Designing a minibinder against 2,3,4,5-tetrahydropyridine-2,6-dicarboxylate N-succinyltransferase

The starting design is a 65-residue minibinder that lays its first strand alongside a strand of the target, 2,3,4,5-tetrahydropyridine-2,6-dicarboxylate N-succinyltransferase from an unclassified Acidobacteriota bacterium. All structures here, and the effect of every sequence change, are computed predictions rather than measurements.

Target sequence, possibly one domain of the enzyme: MHLSAGSQIGGVLEPVGALPVIVEDDVLIGGNCGLYEGTVLKQRAMIGAGTILTGSTPLYDLVRGEVYRMEGDAPLVIPSDVVVVPGSRAIAAGQGKQWDISIYTPVIKYRDSKTGLSIRLEELLR

Starting binder sequence: ERKITIIYAYAGGEPSEEAIERYYRLARRLAERLISEDEEVIEVKRERRPDTPIFVFTIRKKAAQ

This is the structural model for those sequences.
């Protein structure tokens, strides 16, 4: 894996609830990312700069129209061959809707990188 | 061959040798549950970083039988 500047891997202080960060082959992690316990990054996933992956924030797959979550003891899984970037989701009810406020969430913007690394590295690492 | 990297963040200084051994055993079991039945772990390397037990497992397919 490649972990760029300003990125960090966080976790629990001890093994109670022992959910590590798991990273498979050829994962690229851009700058100023946070990877926290209970996340699994499958092979060739690309994590764009400024992305935070945590169990408290769902991952929206804009390509397949799916939402992934950390559920109980099941980790948040970033599928292979995807590009994850920072995104946001609108608050759908209550005061947040009235104020038109959105909440950060990571999103899968591209998938199926079998065409190679056609995405410029600088776009992923900024 | 492929690799799986398992990372435990450890705040509060360097972990003891006993803690490292516990993290290794947890990481090993987890790696074995993540691989297919036709795969095996052939190498484990610990990367040296303060406060972060990192285990890199090298995985290959088993020989045909």
């Amino acid at each position: 894996m490649h972990l760029s500047a300003g990125s960090q891997i966080g976790g629990v202080l001890e093994p109670v609830g022992a959910l590590p960060v798991i990273v498979e082959d050829d994962v690229l992690i851009g700058g100023n990312c946070g990877l926290y316990e209970g996340t699994v990054l499958k092979q060739r996933a690309m994590i764009g700069a400024g992305t935070i992956l945590t169990g408290s924030t769902p991952l929206y797959d804009l390509v397949r129209g799916e939402v992934y979550r950390m559920e109980g003891d099941a980790p948040l899984v970033i599928p292979s061959d995807v590009v994850v970037v920072p995104g946001s989701r609108a608050i759908a009810a209550g005061q947040g809707k009235q104020w038109d406020i959105s909440i950060y969430t990571p999103v899968i913007k591209y998938r199926d990188s079998k065409t190679g690394l056609s995405i410029r590295l600088e776009e992923l690492l900024r | 061959e492929r690799k799986i990297t398992i990372i435990y963040a450890y705040a509060g200084g360097e972990p003891s040798e006993e803690a490292i051994e516990r993290y290794y055993r947890l990481a090993r079991r987890l790696a074995e549950r993540l691989i297919s039945e036709d795969e095996e772990v052939i190498e484990v390397k610990r990367e040296r970083r303060p406060d972060t037990p990192i285990f890199v497992f090298t995985i290959r397919k088993k020989a045909a039988q």

Binder Thr5 and Ile7 pair backbone to backbone with target Val23 and Val21, and binder Lys3 makes a backbone hydrogen bond to target Asp25. Binder Ile6, Tyr8, Leu30 and Leu34, the latter two from the first helix, together cover target Pro20 and Ile22. Binder Ile7 also rests on target Met1 and Ile9, while binder Ala9 and Ala11 meet the target loop at Gly10, Gly11 and Leu13.

Edits always refer to the binder. Each variant is built on and compared with the template, meaning the best design so far.

1. What happens with R2Y in the first strand and L34V in the first helix? Result: The modelled interface deteriorates sharply. In the template, binder Arg2 grazes the target's acidic Glu24 and Asp25, and binder Leu34 rests on target Ile22. The variant cannot be placed reliably, so its contacts are unknown. Losing a positive charge or shortening a hydrophobic side chain could each be responsible.

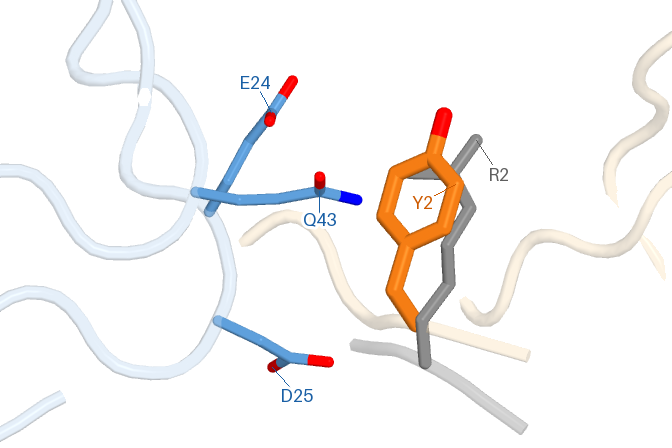
R2Y near target Glu24, Asp25 and Gln43, with the old side chain gray, the new one orange and the target's residues blue. Throughout, dashed lines are the polar contacts of just the one model drawn; the text follows the consensus of the predictions, so the two can differ.

2. How do the aromatic edits Y8W and L26F fare? Result: The modelled interface is essentially unchanged. Binder Trp8 covers target Pro20, as tyrosine did, and adds a hydrogen bond to the backbone of target Ala18. Binder Phe26 reaches target Gly17 from a helix position that had no steady contact, and binder Arg2 gains a salt bridge to target Glu24. These extra contacts bring no net benefit, and the template stays.

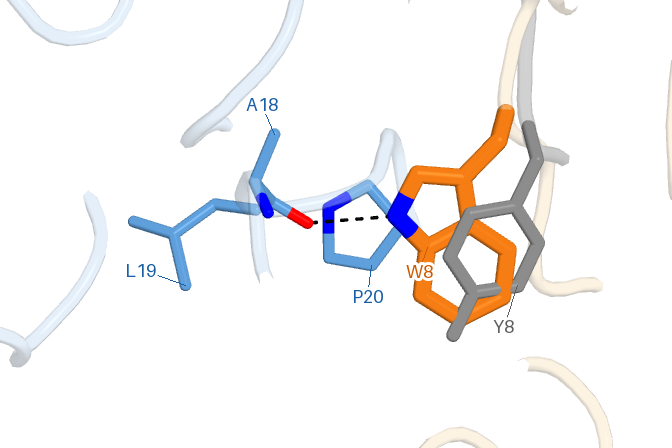
Y8W beside target Ala18, Leu19 and Pro20.

3. What follows from R2K with L34N? Result: There is a large deterioration in the modelled interface, and no dependable placement emerges. Lysine preserves binder Arg2's charge near target Glu24 and Asp25, whereas asparagine puts a polar amide where binder Leu34 met target Ile22. That makes position 34 the likelier cause, although the edits are not separated.

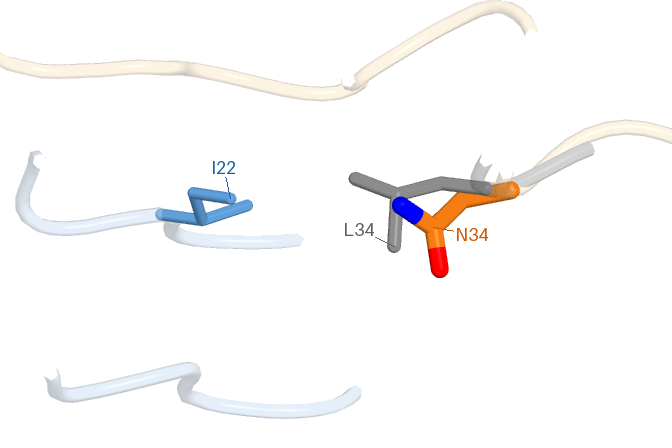
L34N next to target Ile22.

4. What does I4L do in the first strand? Result: The modelled interface holds steady. Binder Ile4 only brushes target Ile22 and Val23, while Leu4 lies more fully against target Ile22 and Glu24. Either hydrophobic shape seems acceptable here, and the template keeps isoleucine.

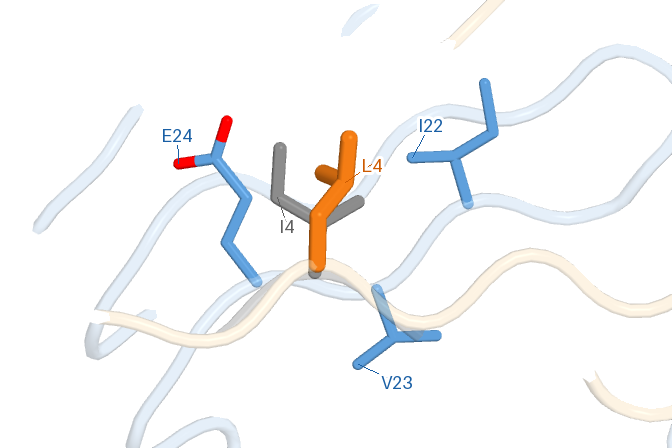
I4L with target Ile22, Val23 and Glu24.

5. What is the effect of K3H, one position earlier? Result: The modelled interface improves. Binder His3 retains the backbone hydrogen bond that lysine made to target Asp25, adds a side-chain hydrogen bond and packs against that residue. A compact imidazole plausibly meets the carboxylate more readily than a long, flexible lysine. This lone edit earns the credit and enters the template.

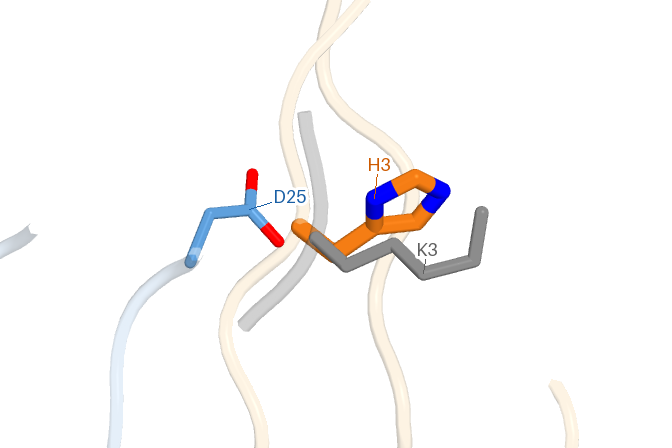
K3H beside target Asp25.

6. How does the combination R2K, I6T, A11E and L30I behave? Result: The modelled interface deteriorates. Binder Thr6 keeps isoleucine's contact with target Pro20 but loses Ile22, which binder Ile30 now reaches in addition to Pro20. Binder Lys2 grazes only target Asp25, where arginine also grazed Glu24, and binder Glu11 gives up alanine's faint contact with target Val12 and Glu14. An acid near Glu14 may be unfavorable, but no single edit can be blamed.

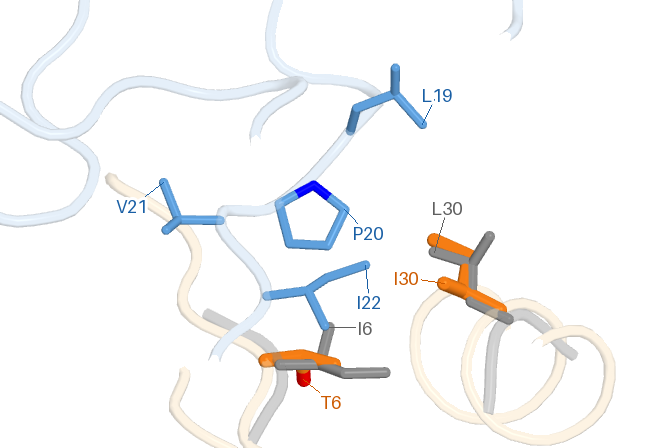
I6T and L30I around target Pro20, Val21 and Ile22.

7. What comes of pairing A9P with L34M? Result: This pair improves the modelled interface. Binder Pro9 sits on target Gly10, whereas alanine covered both Gly10 and Gly11. Binder Met34 keeps leucine's contact with target Ile22, and binder Thr5 now packs against target Val23. Proline may stiffen the end of the strand, and flexible methionine may fit Ile22 better, but their shares are unknown. Both edits join the template.

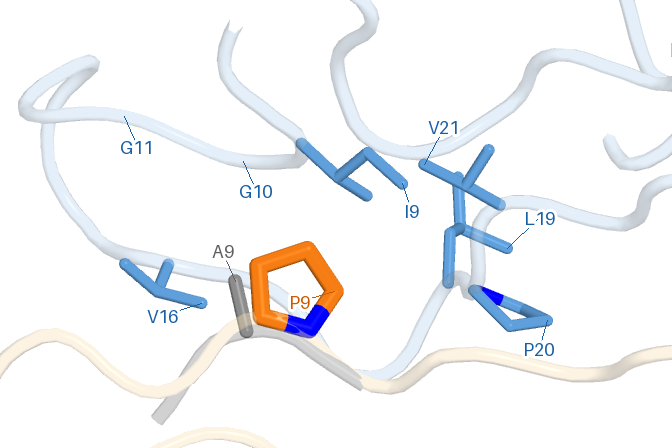
A9P among target Ile9, Gly10, Gly11 and Pro20.

8. Where do R2Q, I7E, L30V and M34F take the design? Result: The modelled interface deteriorates severely, leaving no trustworthy arrangement to inspect. Binder Ile7 had paired with target Val21 and rested on target Ile9, a nonpolar setting likely to disfavor glutamate. The other edits remove a charge near target Asp25 and reshape the helix side chains over target Pro20 and Ile22, so several causes are possible.

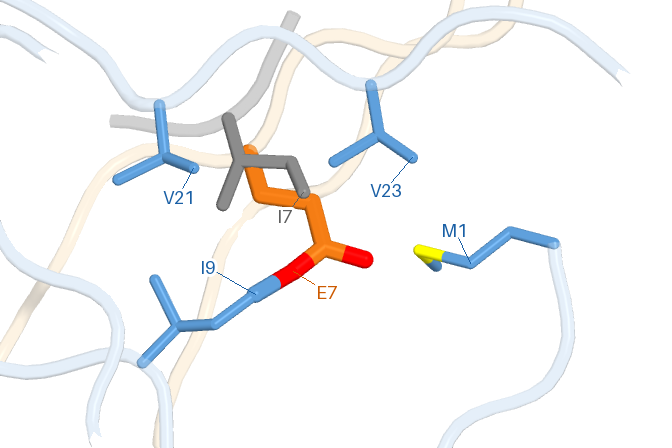
I7E with target Met1, Ile9, Val21 and Val23.

9. What happens when I4T accompanies Y8H? Result: A large deterioration appears in the modelled interface. Binder Thr4 touches the target strand only lightly, much like isoleucine, and binder His8 still lies on target Pro20. Binder Leu30 gains target Ile22, but binder His3 loses its side-chain hydrogen bond and packing with target Asp25. That loss may matter, as may covering Pro20 with a smaller, more polar ring.

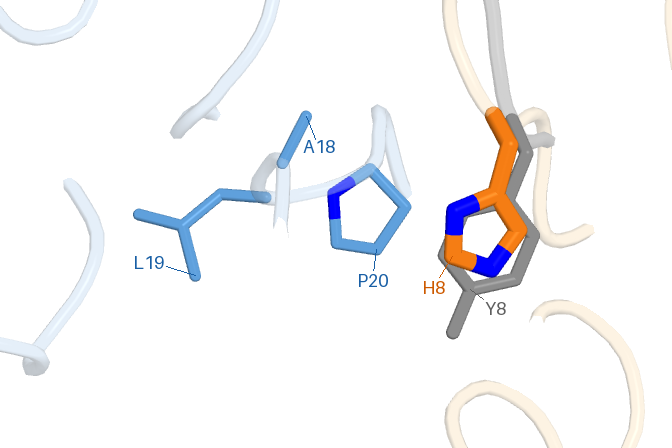
Y8H beside target Ala18, Leu19 and Pro20.

10. What do A11H, in a loop, and T52N, in the third strand, contribute? Result: The modelled interface stays about level. Where alanine skimmed target Gly11, binder His11 hydrogen-bonds to its backbone and packs on target Gly11, Val12 and Leu13. Binder Asn52 just reaches target Ile9 and Gly10, while threonine had no steady partner. The contacts do not explain the lack of gain, and neither edit is kept.

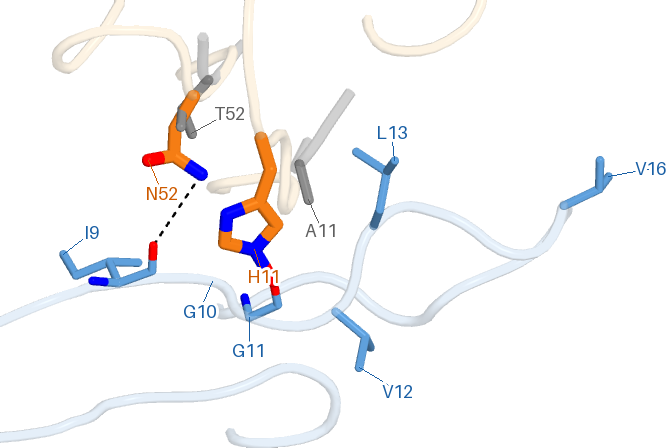
A11H and T52N along the target loop from Ile9 to Leu13.

11. How does the design respond to E37S in a loop and E43R in the second strand? Result: Little changes in the modelled interface. Neither binder position has a steady target contact before or after, which probably explains why removing one charge and reversing another matters so little. The template is retained.

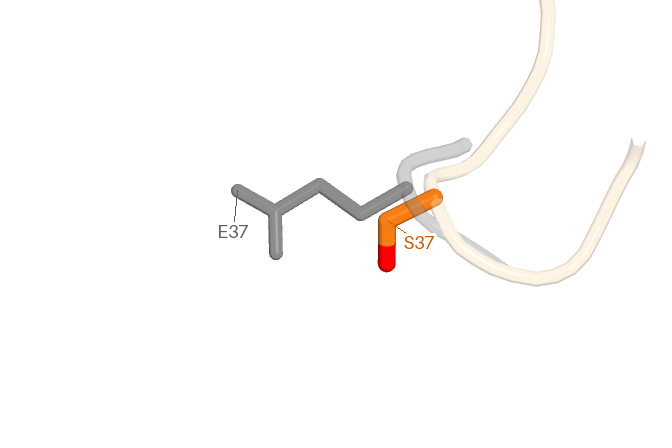
E37S, with no target residue close enough to be drawn.

12. What does Y8D do by itself? Result: The modelled interface deteriorates greatly. Binder Tyr8 covered target Pro20, but Asp8 has no steady contact. Binder Pro9 picks up Pro20 and a backbone hydrogen bond with target Gly11, yet these do not compensate. This isolated edit shows that position 8 matters, probably because a broad ring suits proline's nonpolar face and a short, charged side chain does not.

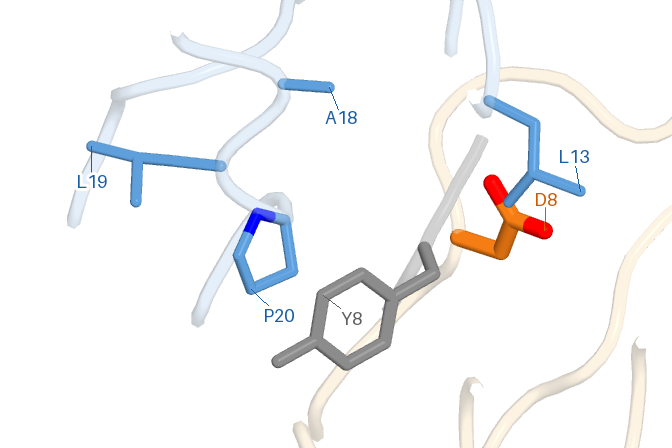
Y8D with target Leu13, Ala18, Leu19 and Pro20.

13. What is the outcome of R2W, T5D, I6S and A11K? Result: Together they make the modelled interface deteriorate steeply. Binder Asp5 preserves backbone pairing with target Val23 but loses threonine's packing, and binder Ser6 barely reaches target Pro20 and Ile22, which isoleucine covered. Binder His3 also stops packing on target Asp25. Binder Trp2 settles on target Glu24, binder Met34 gains target Glu24 and Val40, and binder Lys11 remains marginal. Thinner packing along the central strand is a plausible cause.

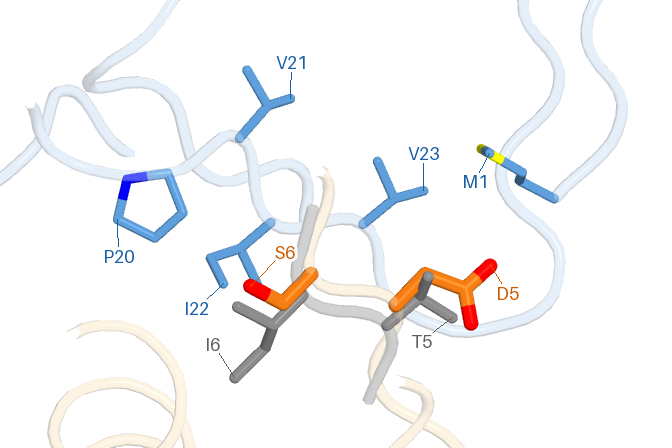
T5D and I6S across from target Pro20, Val21, Ile22 and Val23.

14. How do R2D, I7M, P9L and R49E act together? Result: The modelled interface undergoes a large deterioration. Binder Met7 adds packing on target Met1, Val21 and Val23, and binder Leu9 extends from target Gly10 to Gly11. However, binder Asp2 brings a negative charge close to target Asp25, binder Glu49 loses arginine's faint contact with target Leu3 and Ile9, and binder Thr5 stops packing on target Val23. Charge repulsion is a reasonable suspect, though it is not isolated.

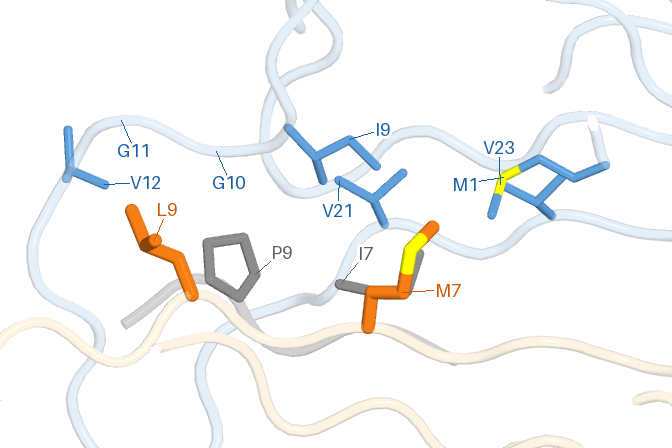
P9L and I7M with target Met1, Ile9, Gly10, Gly11, Val21 and Val23.

15. What does T52N do alone? Result: It leaves the modelled interface much as it was. Unlike threonine, binder Asn52 hydrogen-bonds to the backbone of target Ile9, and binder Arg49 now rests on target Leu3. An exposed hydrogen bond may offer little over bonding to water. The edit is not adopted.

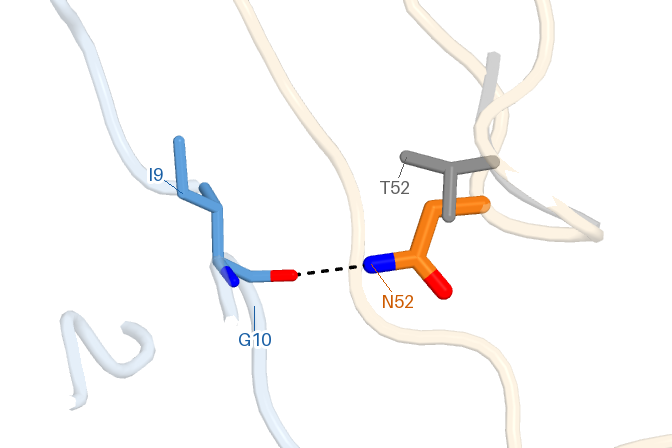
T52N near target Ile9 and Gly10.

16. What follows from L30T in the helix and R49I in the second strand? Result: The modelled interface shows no clear shift. Binder Thr30 gives up leucine's packing on target Pro20 and only grazes Ile22, while binder Ile49 loses arginine's light touch on target Leu3 and Ile9. Both contacts appear dispensable in this setting, and the template stands.

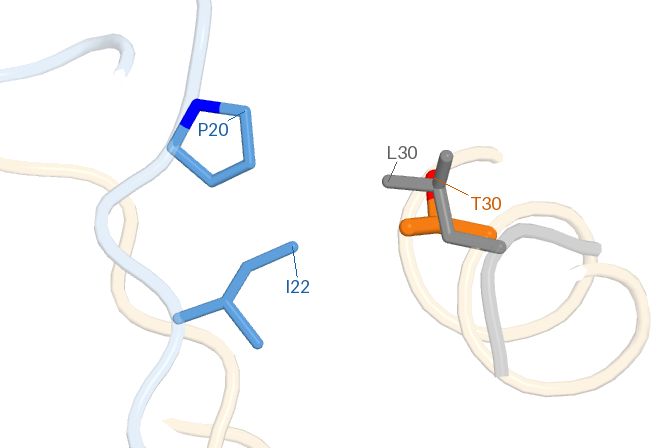
L30T near target Pro20 and Ile22.

17. How does Y8L fare alongside R49Q? Result: The modelled interface deteriorates. Binder Leu8 still meets target Pro20, but binder Ile6 no longer does. Binder Gln49 has no steady contact, and binder Ala11 gains target Leu13. Since variant 16 tolerated losing Arg49, position 8 is the likelier cause: leucine may be a poorer partner for proline than a flat aromatic ring.

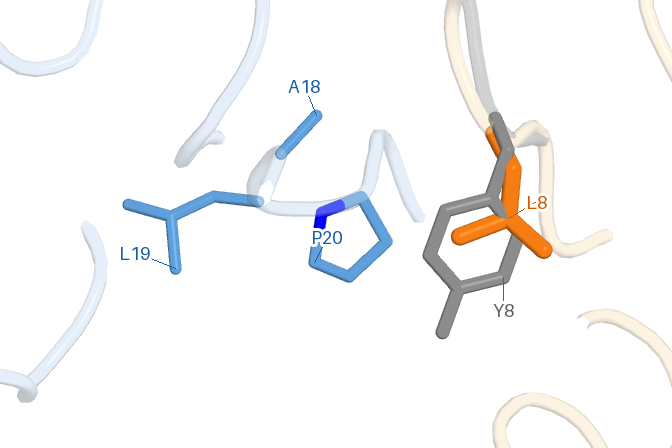
Y8L beside target Ala18, Leu19 and Pro20.

18. What is the effect of I4V with L30Y? Result: The modelled interface neither improves nor deteriorates appreciably. Binder Val4 stays at the fringe, like isoleucine, while binder Tyr30 covers target Ile22 as well as leucine's partner Pro20. Binder Met34 gains target Glu24, and binder Thr5 loses its packing on target Val23. Position 30 seems to accept quite different sizes, but the template keeps leucine.

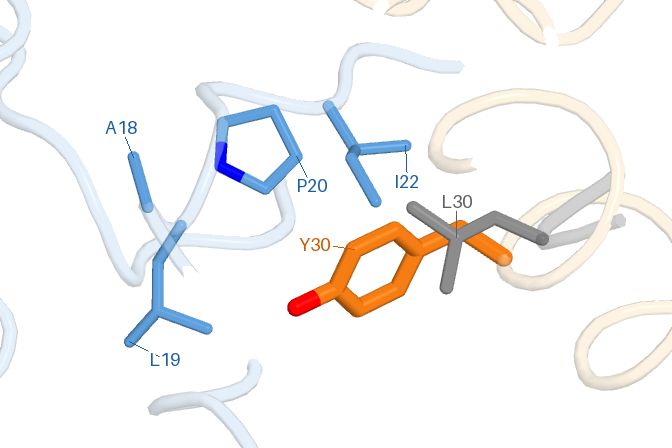
L30Y with target Ala18, Leu19, Pro20 and Ile22.

19. What do I6T, Y8F, A27G and P53A produce? Result: The modelled interface improves. Binder Thr6 retains isoleucine's contacts with target Pro20 and Ile22, and binder Phe8 covers Pro20 without tyrosine's hydroxyl. Binder positions 27 and 53 have no steady target contact before or after, but binder Leu30 gains target Ile22 and binder Met34 gains target Glu24, suggesting that the helix settles differently. No edit can be credited alone, and I6T also featured in the deterioration of variant 6. All four are carried forward.

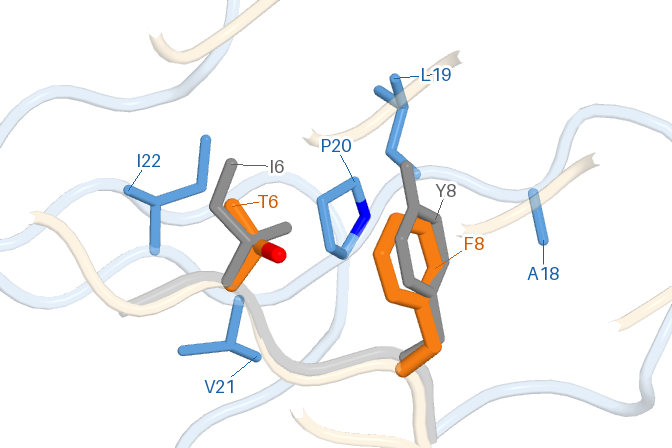
I6T and Y8F facing the target from Ala18 to Ile22.

Variant 19 is the best design overall, carrying K3H, I6T, Y8F, A9P, A27G, L34M and P53A. Its modelled interface is confidently predicted and greatly improved over the start.

Final binder sequence: ERHITTIFPYAGGEPSEEAIERYYRLGRRLAERMISEDEEVIEVKRERRPDTAIFVFTIRKKAAQ

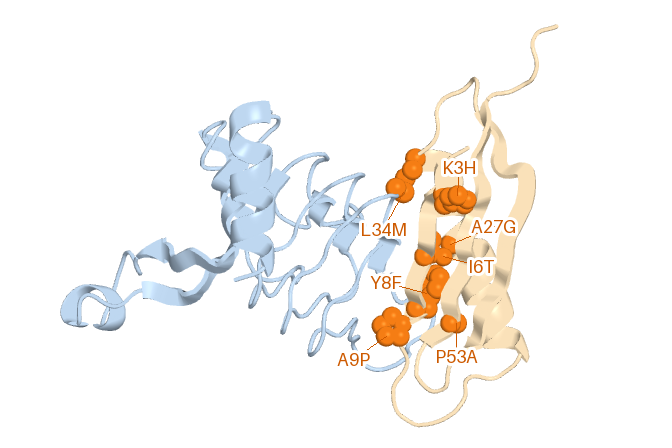
The whole final complex, with the target pale blue, the binder pale orange and the side chains that differ from the start as orange spheres.

For this target, the predictions favor a binder strand that pairs through positions 5 and 7 with target Val21 and Val23, using threonine at 5 and hydrophobic isoleucine at 7. They favor histidine at binder position 3 to hydrogen-bond with target Asp25, and a large aromatic ring at position 8 over target Pro20. Phenylalanine, tyrosine and tryptophan all serve there, whereas variants with aspartate, histidine or leucine deteriorate.

Around target Pro20 and Ile22, the predictions favor isoleucine or, in a suitable context, threonine at binder position 6, and methionine or leucine at 34. Proline at binder position 9 fits against the target's glycine loop, though its benefit is not separated from that of Met34. Binder position 30 is more tolerant, and added contacts from positions 11, 26 and 52 bring no evident gain.

The clearest thing to avoid is a short acidic side chain at binder position 8. Evidence from combined edits also argues against acids at 2, 5 and 7, serine at 6, and valine or asparagine at 34. Every variant that replaces binder Arg2 deteriorates, always alongside other edits, so the predictions cautiously favor keeping arginine beside target Glu24 and Asp25.